Interviewer: The target is the WYL domain-containing protein from Pirellulaceae, possibly one domain of it.
Target sequence: MNRIKSSQQASSRSHAISRVRQQVSKAMRDPDRWVIRITYRDADGVVTDRRVSPTRWKNDYLFRALCTGRGDHRQFDIRRIESIKLDNAADVLMHEGVIKK
Starting nanobody, the first template: QVQLQESGGGLVQAGGSLRLSCAASGSIYRIFAMGWYRQAPGKEREFVAGISRSGIAVYADSVKGRFTISRDNAKNTVYLQMNSLKPEDTAVYYCAVLAILYSSSGSTLDGLDFYWGQGTQVTVSS

Predicted structure:
Amino acid sequence: MNRIKSSQQASSRSHAISRVRQQVSKAMRDPDRWVIRITYRDADGVVTDRRVSPTRWKNDYLFRALCTGRGDHRQFDIRRIESIKLDNAADVLMHEGVIKK
Amino acid sequence: QVQLQESGGGLVQAGGSLRLSCAASGSIYRIFAMGWYRQAPGKEREFVAGISRSGIAVYADSVKGRFTISRDNAKNTVYLQMNSLKPEDTAVYYCAVLAILYSSSGSTLDGLDFYWGQGTQVTVSS
């Protein structure tokens, strides 16, 4: 029971991380088309929504991206991404522009 | 740092057409999308149409089939062709861009953000 449960949790987390890596890489390869929306847990445990345009990988887990707001490039750890969605930039204009009035 | 120059607004009879333009200039690293919002008196500003740098367009349901958005990436310009205009289309139309700019020093980039034009009036009379 515990062994099967632990194996299923490890496999699920590995698949989740692999899916996030694939989505980040997809957006990185076509920055004219894709911007990603992530929920991200920082080192203090605070979860925030971010719009990012990934530019390069630093290693298997860390990537650099241009983020909404001031501050230029930031580094993100895919293990701290709690949700991820690829949007085309026109959809971002539609959804985000209305909110920021 | 960025200037959005809107043009093409005016007064037109119902059923008529207008073509809006918006040119972006300044210290621009990359424009990801350009588009249009509108605001009628006493109403909230609403999305009209947008187009990505790659050419993917999205429209509000109220304008689908009547409005066409297009772009010229070399000129950082977006166009909105508005056909079959209705009095309900009367509003100030605002150019909107999602972009990354160079910082004021020109050596670094500002973050991804939204930028807005001053608006152009479109009035559709019945």
Everything said here about structure or binding is computed, read from a model's interface score and not measured at a bench.

Interviewer: Imagine a version of the binder that differs from the template only by A33G, V58F and L98H. How does its affinity compare?

Designer: Counting straight along the chain, A33 is in CDR1 and lies against the target's A89 and L93. V58, at the end of CDR2, rests on the target's A90, and L98 in CDR3 on its V92. Predicted affinity is far lower than the template's, so the template stays as it is. The model doesn't settle on a placement for this variant, so there are no new contacts to read. A likely reason is poor fit: glycine gives up a side chain, phenylalanine adds bulk and histidine brings polarity to a greasy patch. The three can't be separated.

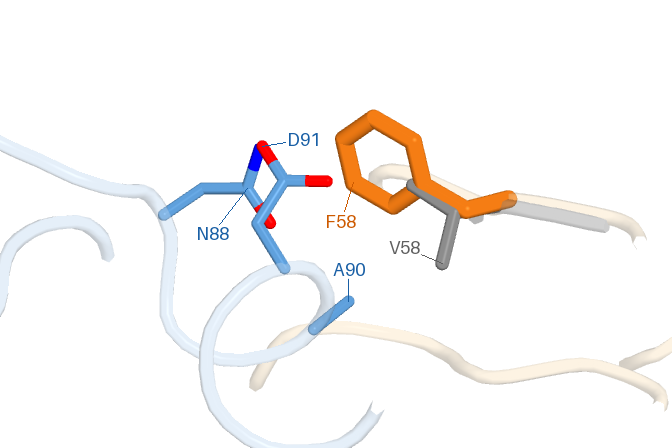
Close-up of V58F laid onto the earlier design's pose, with the old side chain gray, the new one orange and the target's N88, A90 and D91 blue. These views use one predicted model apiece and draw its polar contacts as dashes; the discussion ignores those that don't recur across predictions.

Interviewer: Classify the variant with F32L, D110S and D113E as affinity-enhancing, affinity-reducing or neutral.

Designer: F32 in CDR1 sits against the target's V35 and S53. In CDR3, D110 grazes the target's R70 and D113 grazes its K100. The variant is predicted to be affinity-enhancing, and it becomes the template. L32 now makes only light contact with P31, D32, V35, S53 and A89 of the target, and S110 brushes L66 and G71. The side chain of E113 hydrogen-bonds to the backbone of the target's G69, and the binder's R30 gains a salt bridge with D32. Glutamate's extra length over aspartate may help it reach G69, though no single mutation can take the credit.

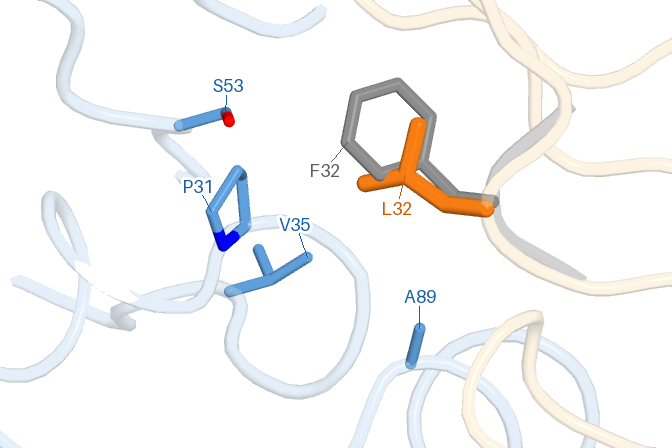
Close-up of F32L with the target's P31, V35, S53 and A89.

Interviewer: Describe the change in predicted affinity from G50N, L109I and L112Q.

Designer: G50, in CDR2, just grazes the target's A90 and L93. L109 lies on the target's L66. L112 covers V35 and T68, and its backbone pairs with that of C67. Predicted affinity falls a long way, and the template is kept. Again the model gives no reliable placement, so the new contacts are unknown. One plausible cost is putting a polar glutamine where leucine covers the target's V35, but the other two mutations could matter as much.

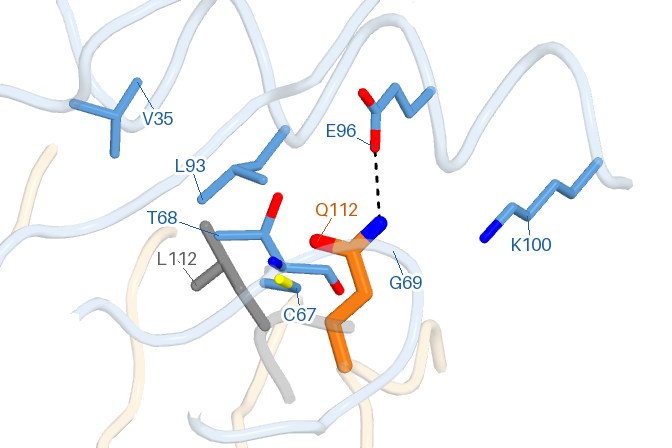
Close-up of L112Q with the target's V35, C67, T68, G69, L93, E96 and K100.

Interviewer: Should S54V, I100L and S110D be prioritized together when choosing which binders to make?

Designer: S54 in CDR2 lies against the target's D32 and R33, and its backbone pairs with that of D32. I100 rests on the target's L66, while S110 brushes L66 and G71. The prediction says no, deprioritize it: binding is expected to fall, and the template doesn't change. V54 still covers D32 and R33 but no longer shows the backbone pairing. L100 stays on L66, and D110 brushes G71 and D72. The lost hydrogen bonding at position 54 is a reasonable suspect, not a proven one.

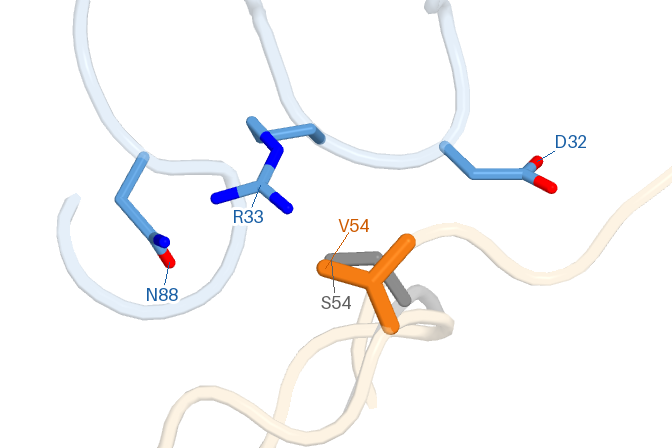
Close-up of S54V with the target's D32, R33 and N88.

Interviewer: Now R53T, S54A and I56T, all in CDR2. Is the affinity higher, lower or comparable?

Designer: R53 lies against the target's D32 and forms a salt bridge with it. S54 has the contacts just described, and I56 rests on the target's N88. The variant is predicted to have higher affinity than the template and replaces it. T53 gives up the salt bridge but stays against D32, with a backbone-to-backbone hydrogen bond. A54 keeps everything S54 had. T56 stays on N88 and adds a hydrogen bond to it, which probably helps, since threonine can satisfy a polar asparagine and isoleucine can't. The three mutations still share the result.

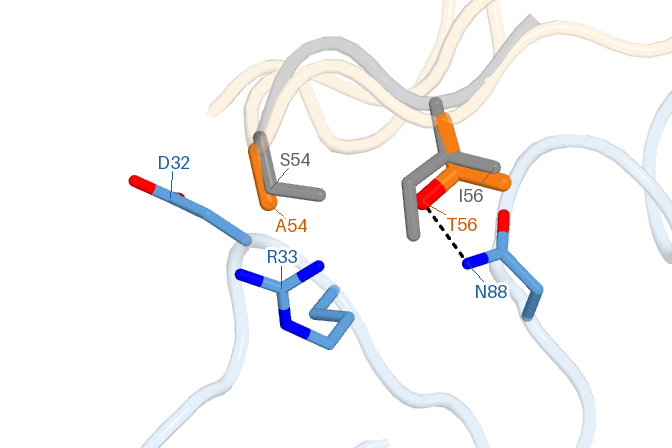
Close-up of S54A and I56T with the target's D32, R33 and N88.

Interviewer: Classify A33T, I100A and S107T, taken together.

Designer: A33 touches the target's A89 and L93, I100 touches its L66, and S107 has no lasting contact with the target. The variant is predicted neutral, so it isn't carried forward. T33 now lies on A90, A100 remains on L66, and T107 still touches nothing steadily. Elsewhere on the binder, Y29 reaches L66 and L32 settles on V35 and A89. In exchange, T56 loses its hydrogen bond to N88, G111 loses backbone pairing with R70, and L112 leaves V35. Perhaps the gains and losses cancel.

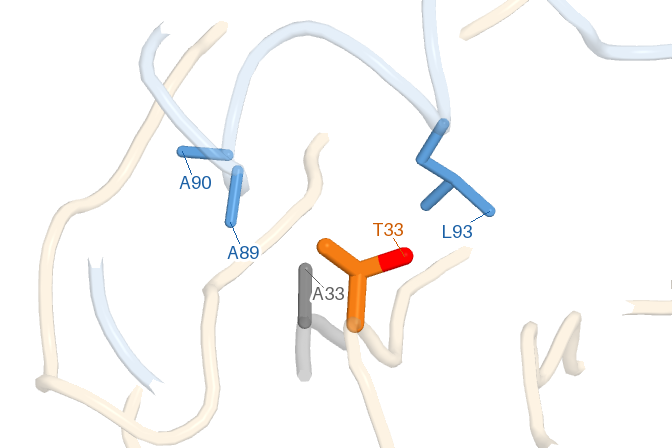
Close-up of A33T, from the variant that also carries I100A and S107T, with the target's A89, A90 and L93.

Interviewer: Take A33T alone on that same template. What is the change in predicted affinity?

Designer: A33 again starts against the target's A89 and L93. Predicted affinity falls sharply, and the template stays. T33 keeps both contacts, and its side chain adds a hydrogen bond to the backbone of A89. But the binder's Y37 loses a hydrogen bond to the backbone of M94, T56 loses its bond to N88, and L112 leaves V35. Those losses may outweigh the gain, yet they don't fully explain so large a drop, especially as the previous trio holds level with the same mutation in it.

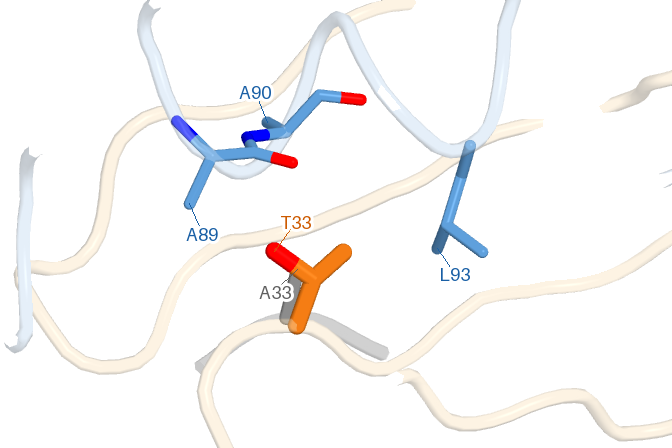
Close-up of A33T as a single mutation, with the target's A89, A90 and L93.

Interviewer: Should I100A with F114I be prioritized?

Designer: I100 sits on the target's L66. F114, late in CDR3, spreads over V92, L93, E96, G97 and I99. The prediction says yes, prioritize it: binding is expected to rise, and this pair becomes the template. A100 still touches L66, and I114 keeps only L93 and E96. Y29 and L112 of the binder now reach L66, and the backbone of G111 pairs with G71 instead of R70. A33 leaves A89, and T56 loses its bond to N88. Smaller side chains may give their neighbors room to settle, but the pair isn't split.

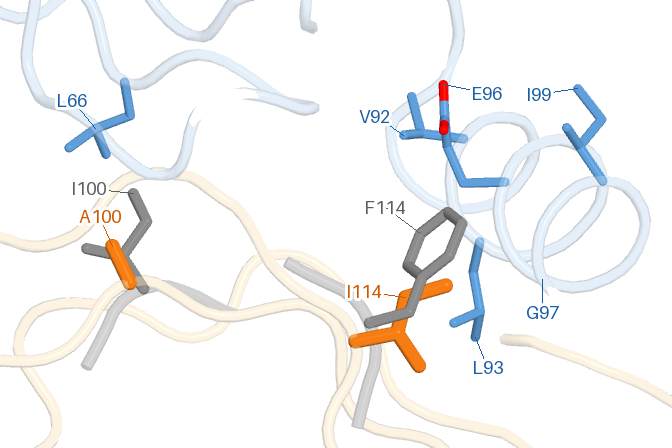
Close-up of F114I and I100A with the target's L66, V92, L93, E96, G97 and I99.

Interviewer: Imagine the template with only G50Q and I114L added. How does its affinity compare?

Designer: G50 grazes the target's A90 and L93, and I114 lies on L93 and E96. Affinity is predicted to be far lower, so the template holds. On paper the contacts look richer: Q50's side chain hydrogen-bonds to the backbone of A90 and M94 and covers L93 and M94, while L114 touches what I114 did. L32, S52 and L98 of the binder also gain contacts with A89, A90 and L93 respectively. Y37 loses its bond to the backbone of G97. The contact list doesn't explain the drop; crowding by a long side chain at position 50 is a guess.

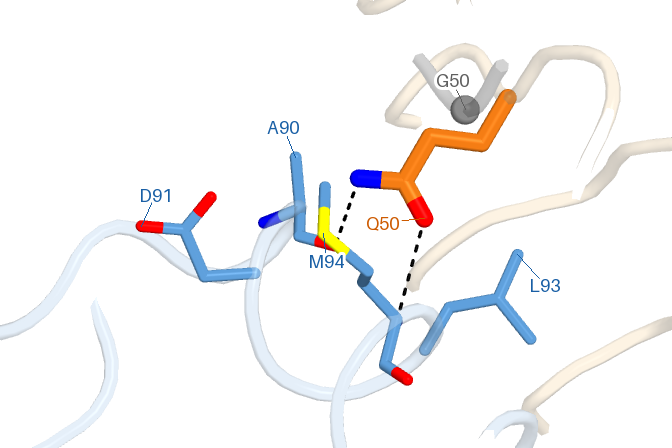
Close-up of G50Q with the target's A90, D91, L93 and M94.

Interviewer: Classify T53K, S110E and G111Y as a set.

Designer: T53 rests on the target's D32. S110 brushes L66, G71, D72 and H73, and G111's backbone pairs with that of G71. The set is predicted neutral, and the template is unchanged. K53 stays on D32. E110 forms a salt bridge with the target's R64 and lies on R74, and Y111 hydrogen-bonds to R70 and covers it. A33 gains A90, S52 bonds to the backbone of D32, and L98 gains L93. Against that, L109 loses both L66 and H73, which may offset the new polar contacts.

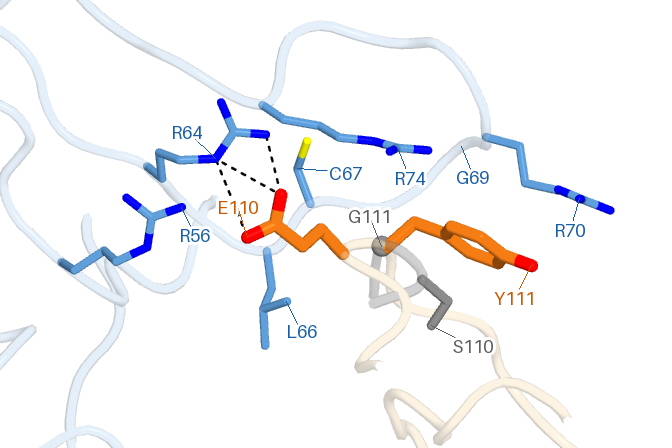
Close-up of S110E and G111Y with the target's R56, R64, L66, C67, G69, R70 and R74.

Interviewer: What happens to predicted affinity with R30L and T53Y?

Designer: R30 in CDR1 lies on the target's P31, and T53 on its D32. Predicted affinity falls, and the template remains. L30 makes only glancing contact with D32, S53 and L66, while Y53 stays on D32. F47 and L98 of the binder gain L93, and L109 loses H73. Leucine can't offer arginine's positive charge near the acidic D32, which may be part of the cost, though T53Y could contribute too.

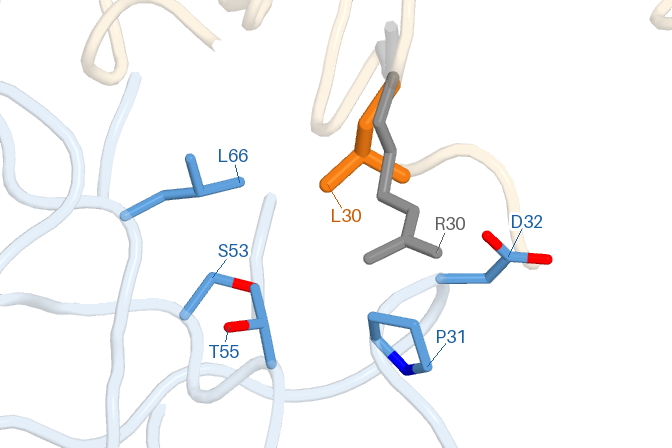
Close-up of R30L with the target's P31, D32, S53, T55 and L66.

Interviewer: Should G50E, A54T and E113D be prioritized?

Designer: G50 grazes the target's A90 and L93. A54 lies on D32 and R33 with backbone pairing to D32, and E113 brushes G71. The prediction says no, deprioritize it: binding is expected to fall, and the template stands. E50 covers A90, D91 and L93, and its side chain bonds to the backbone of L93 and M94. T54 keeps its packing but not the pairing with D32. D113 brushes R70 and G71. The binder's E44 gains K101, and S52 and T56 gain A90. Placing a negative charge beside the target's D91 may be unfavorable, but the trio can't be untangled.

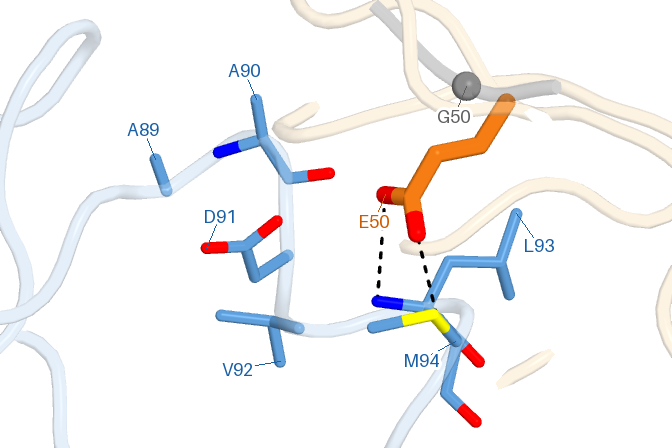
Close-up of G50E with the target's A89, A90, D91, V92, L93 and M94.

Interviewer: How does a version with L32I, A33Y and G50F compare?

Designer: L32 lightly touches the target's P31, D32, V35, S53 and A89. A33 rests on L93, and G50 grazes A90 and L93. Affinity is predicted to be far lower, and the template is kept. I32 retains only light contact with P31, D32 and A89. Y33 covers A89, A90 and L93 and bonds to the backbone of D32, and F50 lies on L93. A54's backbone gains a bond to D32, and L98 gains L93. But R30 leaves P31, T53 leaves D32, and Y37 loses its bond to G97. Two large rings converging on L93 may push the loops out of place.

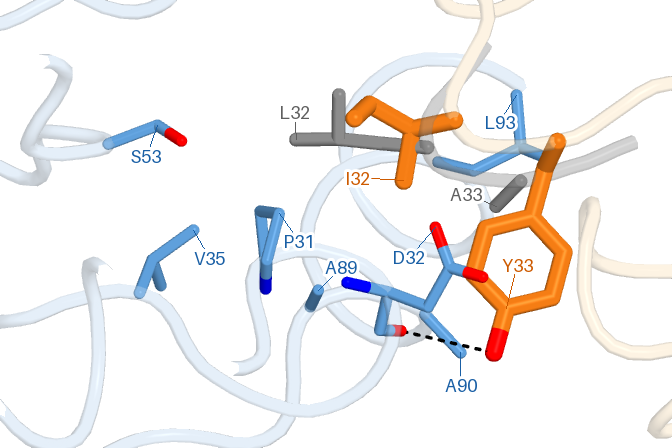
Close-up of A33Y and L32I with the target's P31, D32, V35, S53, A89, A90 and L93.

Interviewer: Classify L32W, G50M and L112Y.

Designer: L32 and G50 have the same light contacts as before, and L112 covers the target's L66 and T68 with backbone pairing to C67. The variant is predicted to be strongly affinity-reducing, so the template doesn't move. W32 covers S53, L66 and A89, with hydrogen bonds to S53 and the backbone of P31. M50 covers A90, L93 and M94. Y112 keeps the C67 pairing, touches V52, S53, L66 and T68, and bonds to the backbone of R51. R30 regains its salt bridge with D32, and L98 gains L93. Meanwhile Y37 loses G97, A54 loses its pairing with D32, and A100 leaves L66. Added bulk probably disturbs those neighbors.

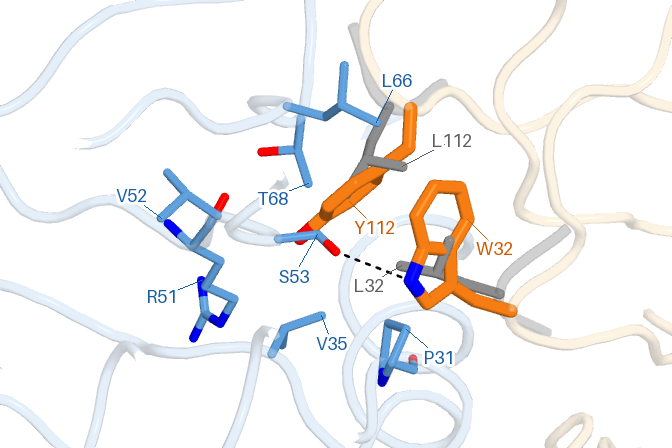
Close-up of L112Y and L32W with the target's P31, V35, R51, V52, S53, L66 and T68.

Interviewer: Describe the change in predicted affinity from G111Q alone.

Designer: G111's backbone pairs with that of the target's G71. Predicted affinity holds steady, and the template stays. Q111's side chain bonds to the backbone of C67, G71 and H73 and lies on C67 and R74, and L109's backbone gains a bond to R74. A100 leaves L66 and L109 leaves H73, so new polar contacts may be paid for with greasy ones.

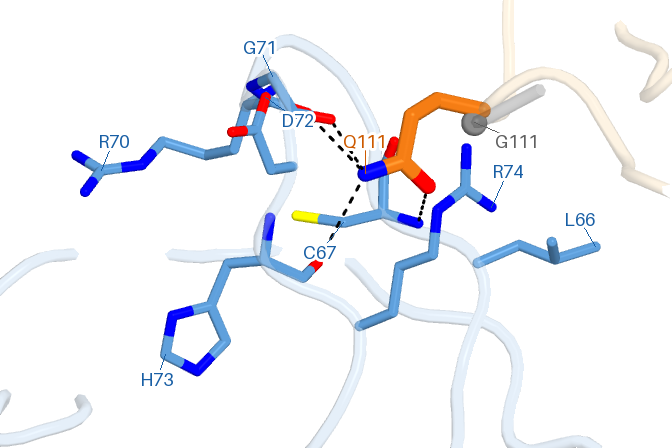
Close-up of G111Q with the target's L66, C67, R70, G71, D72, H73 and R74.

Interviewer: Should L32R with I114T be prioritized?

Designer: L32 makes its light contacts with the target's P31, D32, V35, S53 and A89, and I114 rests on L93 and E96. The prediction says no, deprioritize it: binding is expected to fall, and the template is retained. R32 lies on P31 and bonds to its backbone and to S53. T114 only skims L93 and E96. Threonine is more polar than isoleucine and suits L93 less well, a possible reason, but L32R may share the blame.

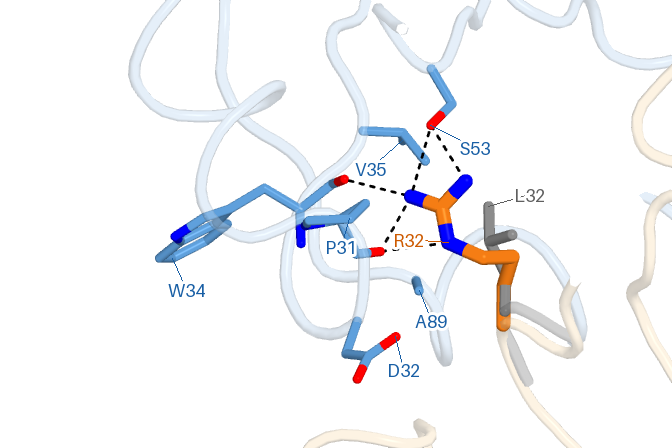
Close-up of L32R with the target's P31, D32, W34, V35, S53 and A89.

Interviewer: Imagine the present template with A33T as its only mutation. How does the affinity compare?

Designer: Here A33 touches just the target's L93. Affinity is predicted to be higher, and this variant becomes the template. T33 stays on L93, and its side chain bonds to the backbone of A89. L32 now settles on V35, A89 and V92, while V58 loses M94. The same mutation is predicted to do badly on the earlier template, which has I100 and F114 where this one has A100 and I114. Its effect seems to depend on those neighbors, though the contacts don't show how.

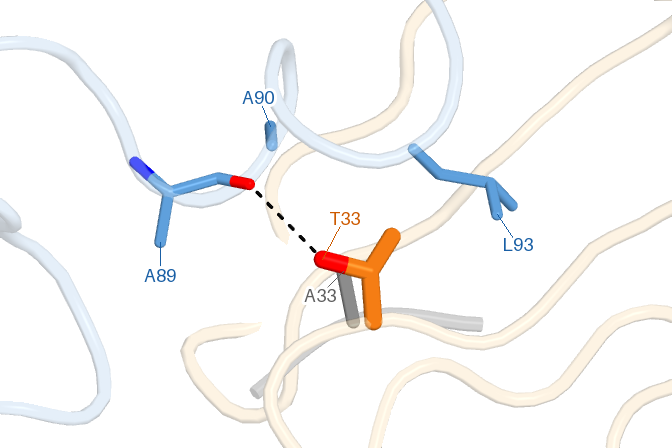
Close-up of A33T on the template with A100 and I114, showing the target's A89, A90 and L93.

Interviewer: Which design is best overall, and how does it compare with the starting nanobody?

Designer: It is this A33T variant, with predicted affinity far higher than the start's. It combines F32L, A33T, R53T, S54A, I56T, I100A, D110S, D113E and F114I.
Best design: QVQLQESGGGLVQAGGSLRLSCAASGSIYRILTMGWYRQAPGKEREFVAGISTAGTAVYADSVKGRFTISRDNAKNTVYLQMNSLKPEDTAVYYCAVLAALYSSSGSTLSGLEIYWGQGTQVTVSS

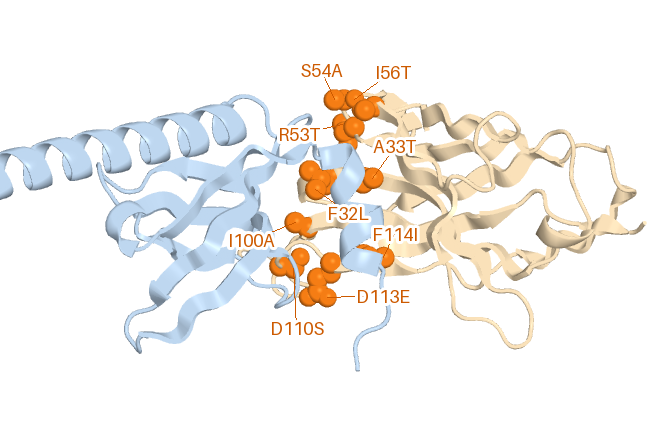
The whole complex, target pale blue and binder pale orange, with the side chains that differ from the start as orange spheres.

Interviewer: What does this target want from a binder?

Designer: The predictions favor snug, mostly greasy contact with the target's A89, A90 and L93, and with L66. For the first patch, that means L32, a small residue at 33, V58, L98 and I114, with Y37 bonding to the backbone of L93, M94 and G97. For L66, it means Y29, A100, L109 and L112, the last also pairing with C67. Threonine at 33 is favored only alongside A100 and I114.

Position 50 looks best left as glycine. Asparagine, glutamine, glutamate, phenylalanine and methionine all appear in variants predicted to be worse, though never alone. At 54, a small residue that keeps the backbone pairing with D32 is favored; valine and threonine lose it, again in mixed company. R30 suits the P31 and D32 edge, and threonine at 53 and 56 fits the final design. At 112, glutamine and tyrosine both come in much weaker sets, so leucine is the safer choice.

Positions 110 and 111 face a more forgiving, arginine-rich edge. G111Q alone is neutral, as is the set with E110 and Y111, though D110 appears in a weaker one. What to avoid is bulk near L93, and judging a mutation by its new contacts alone: several variants gain hydrogen bonds and are still predicted to bind less well.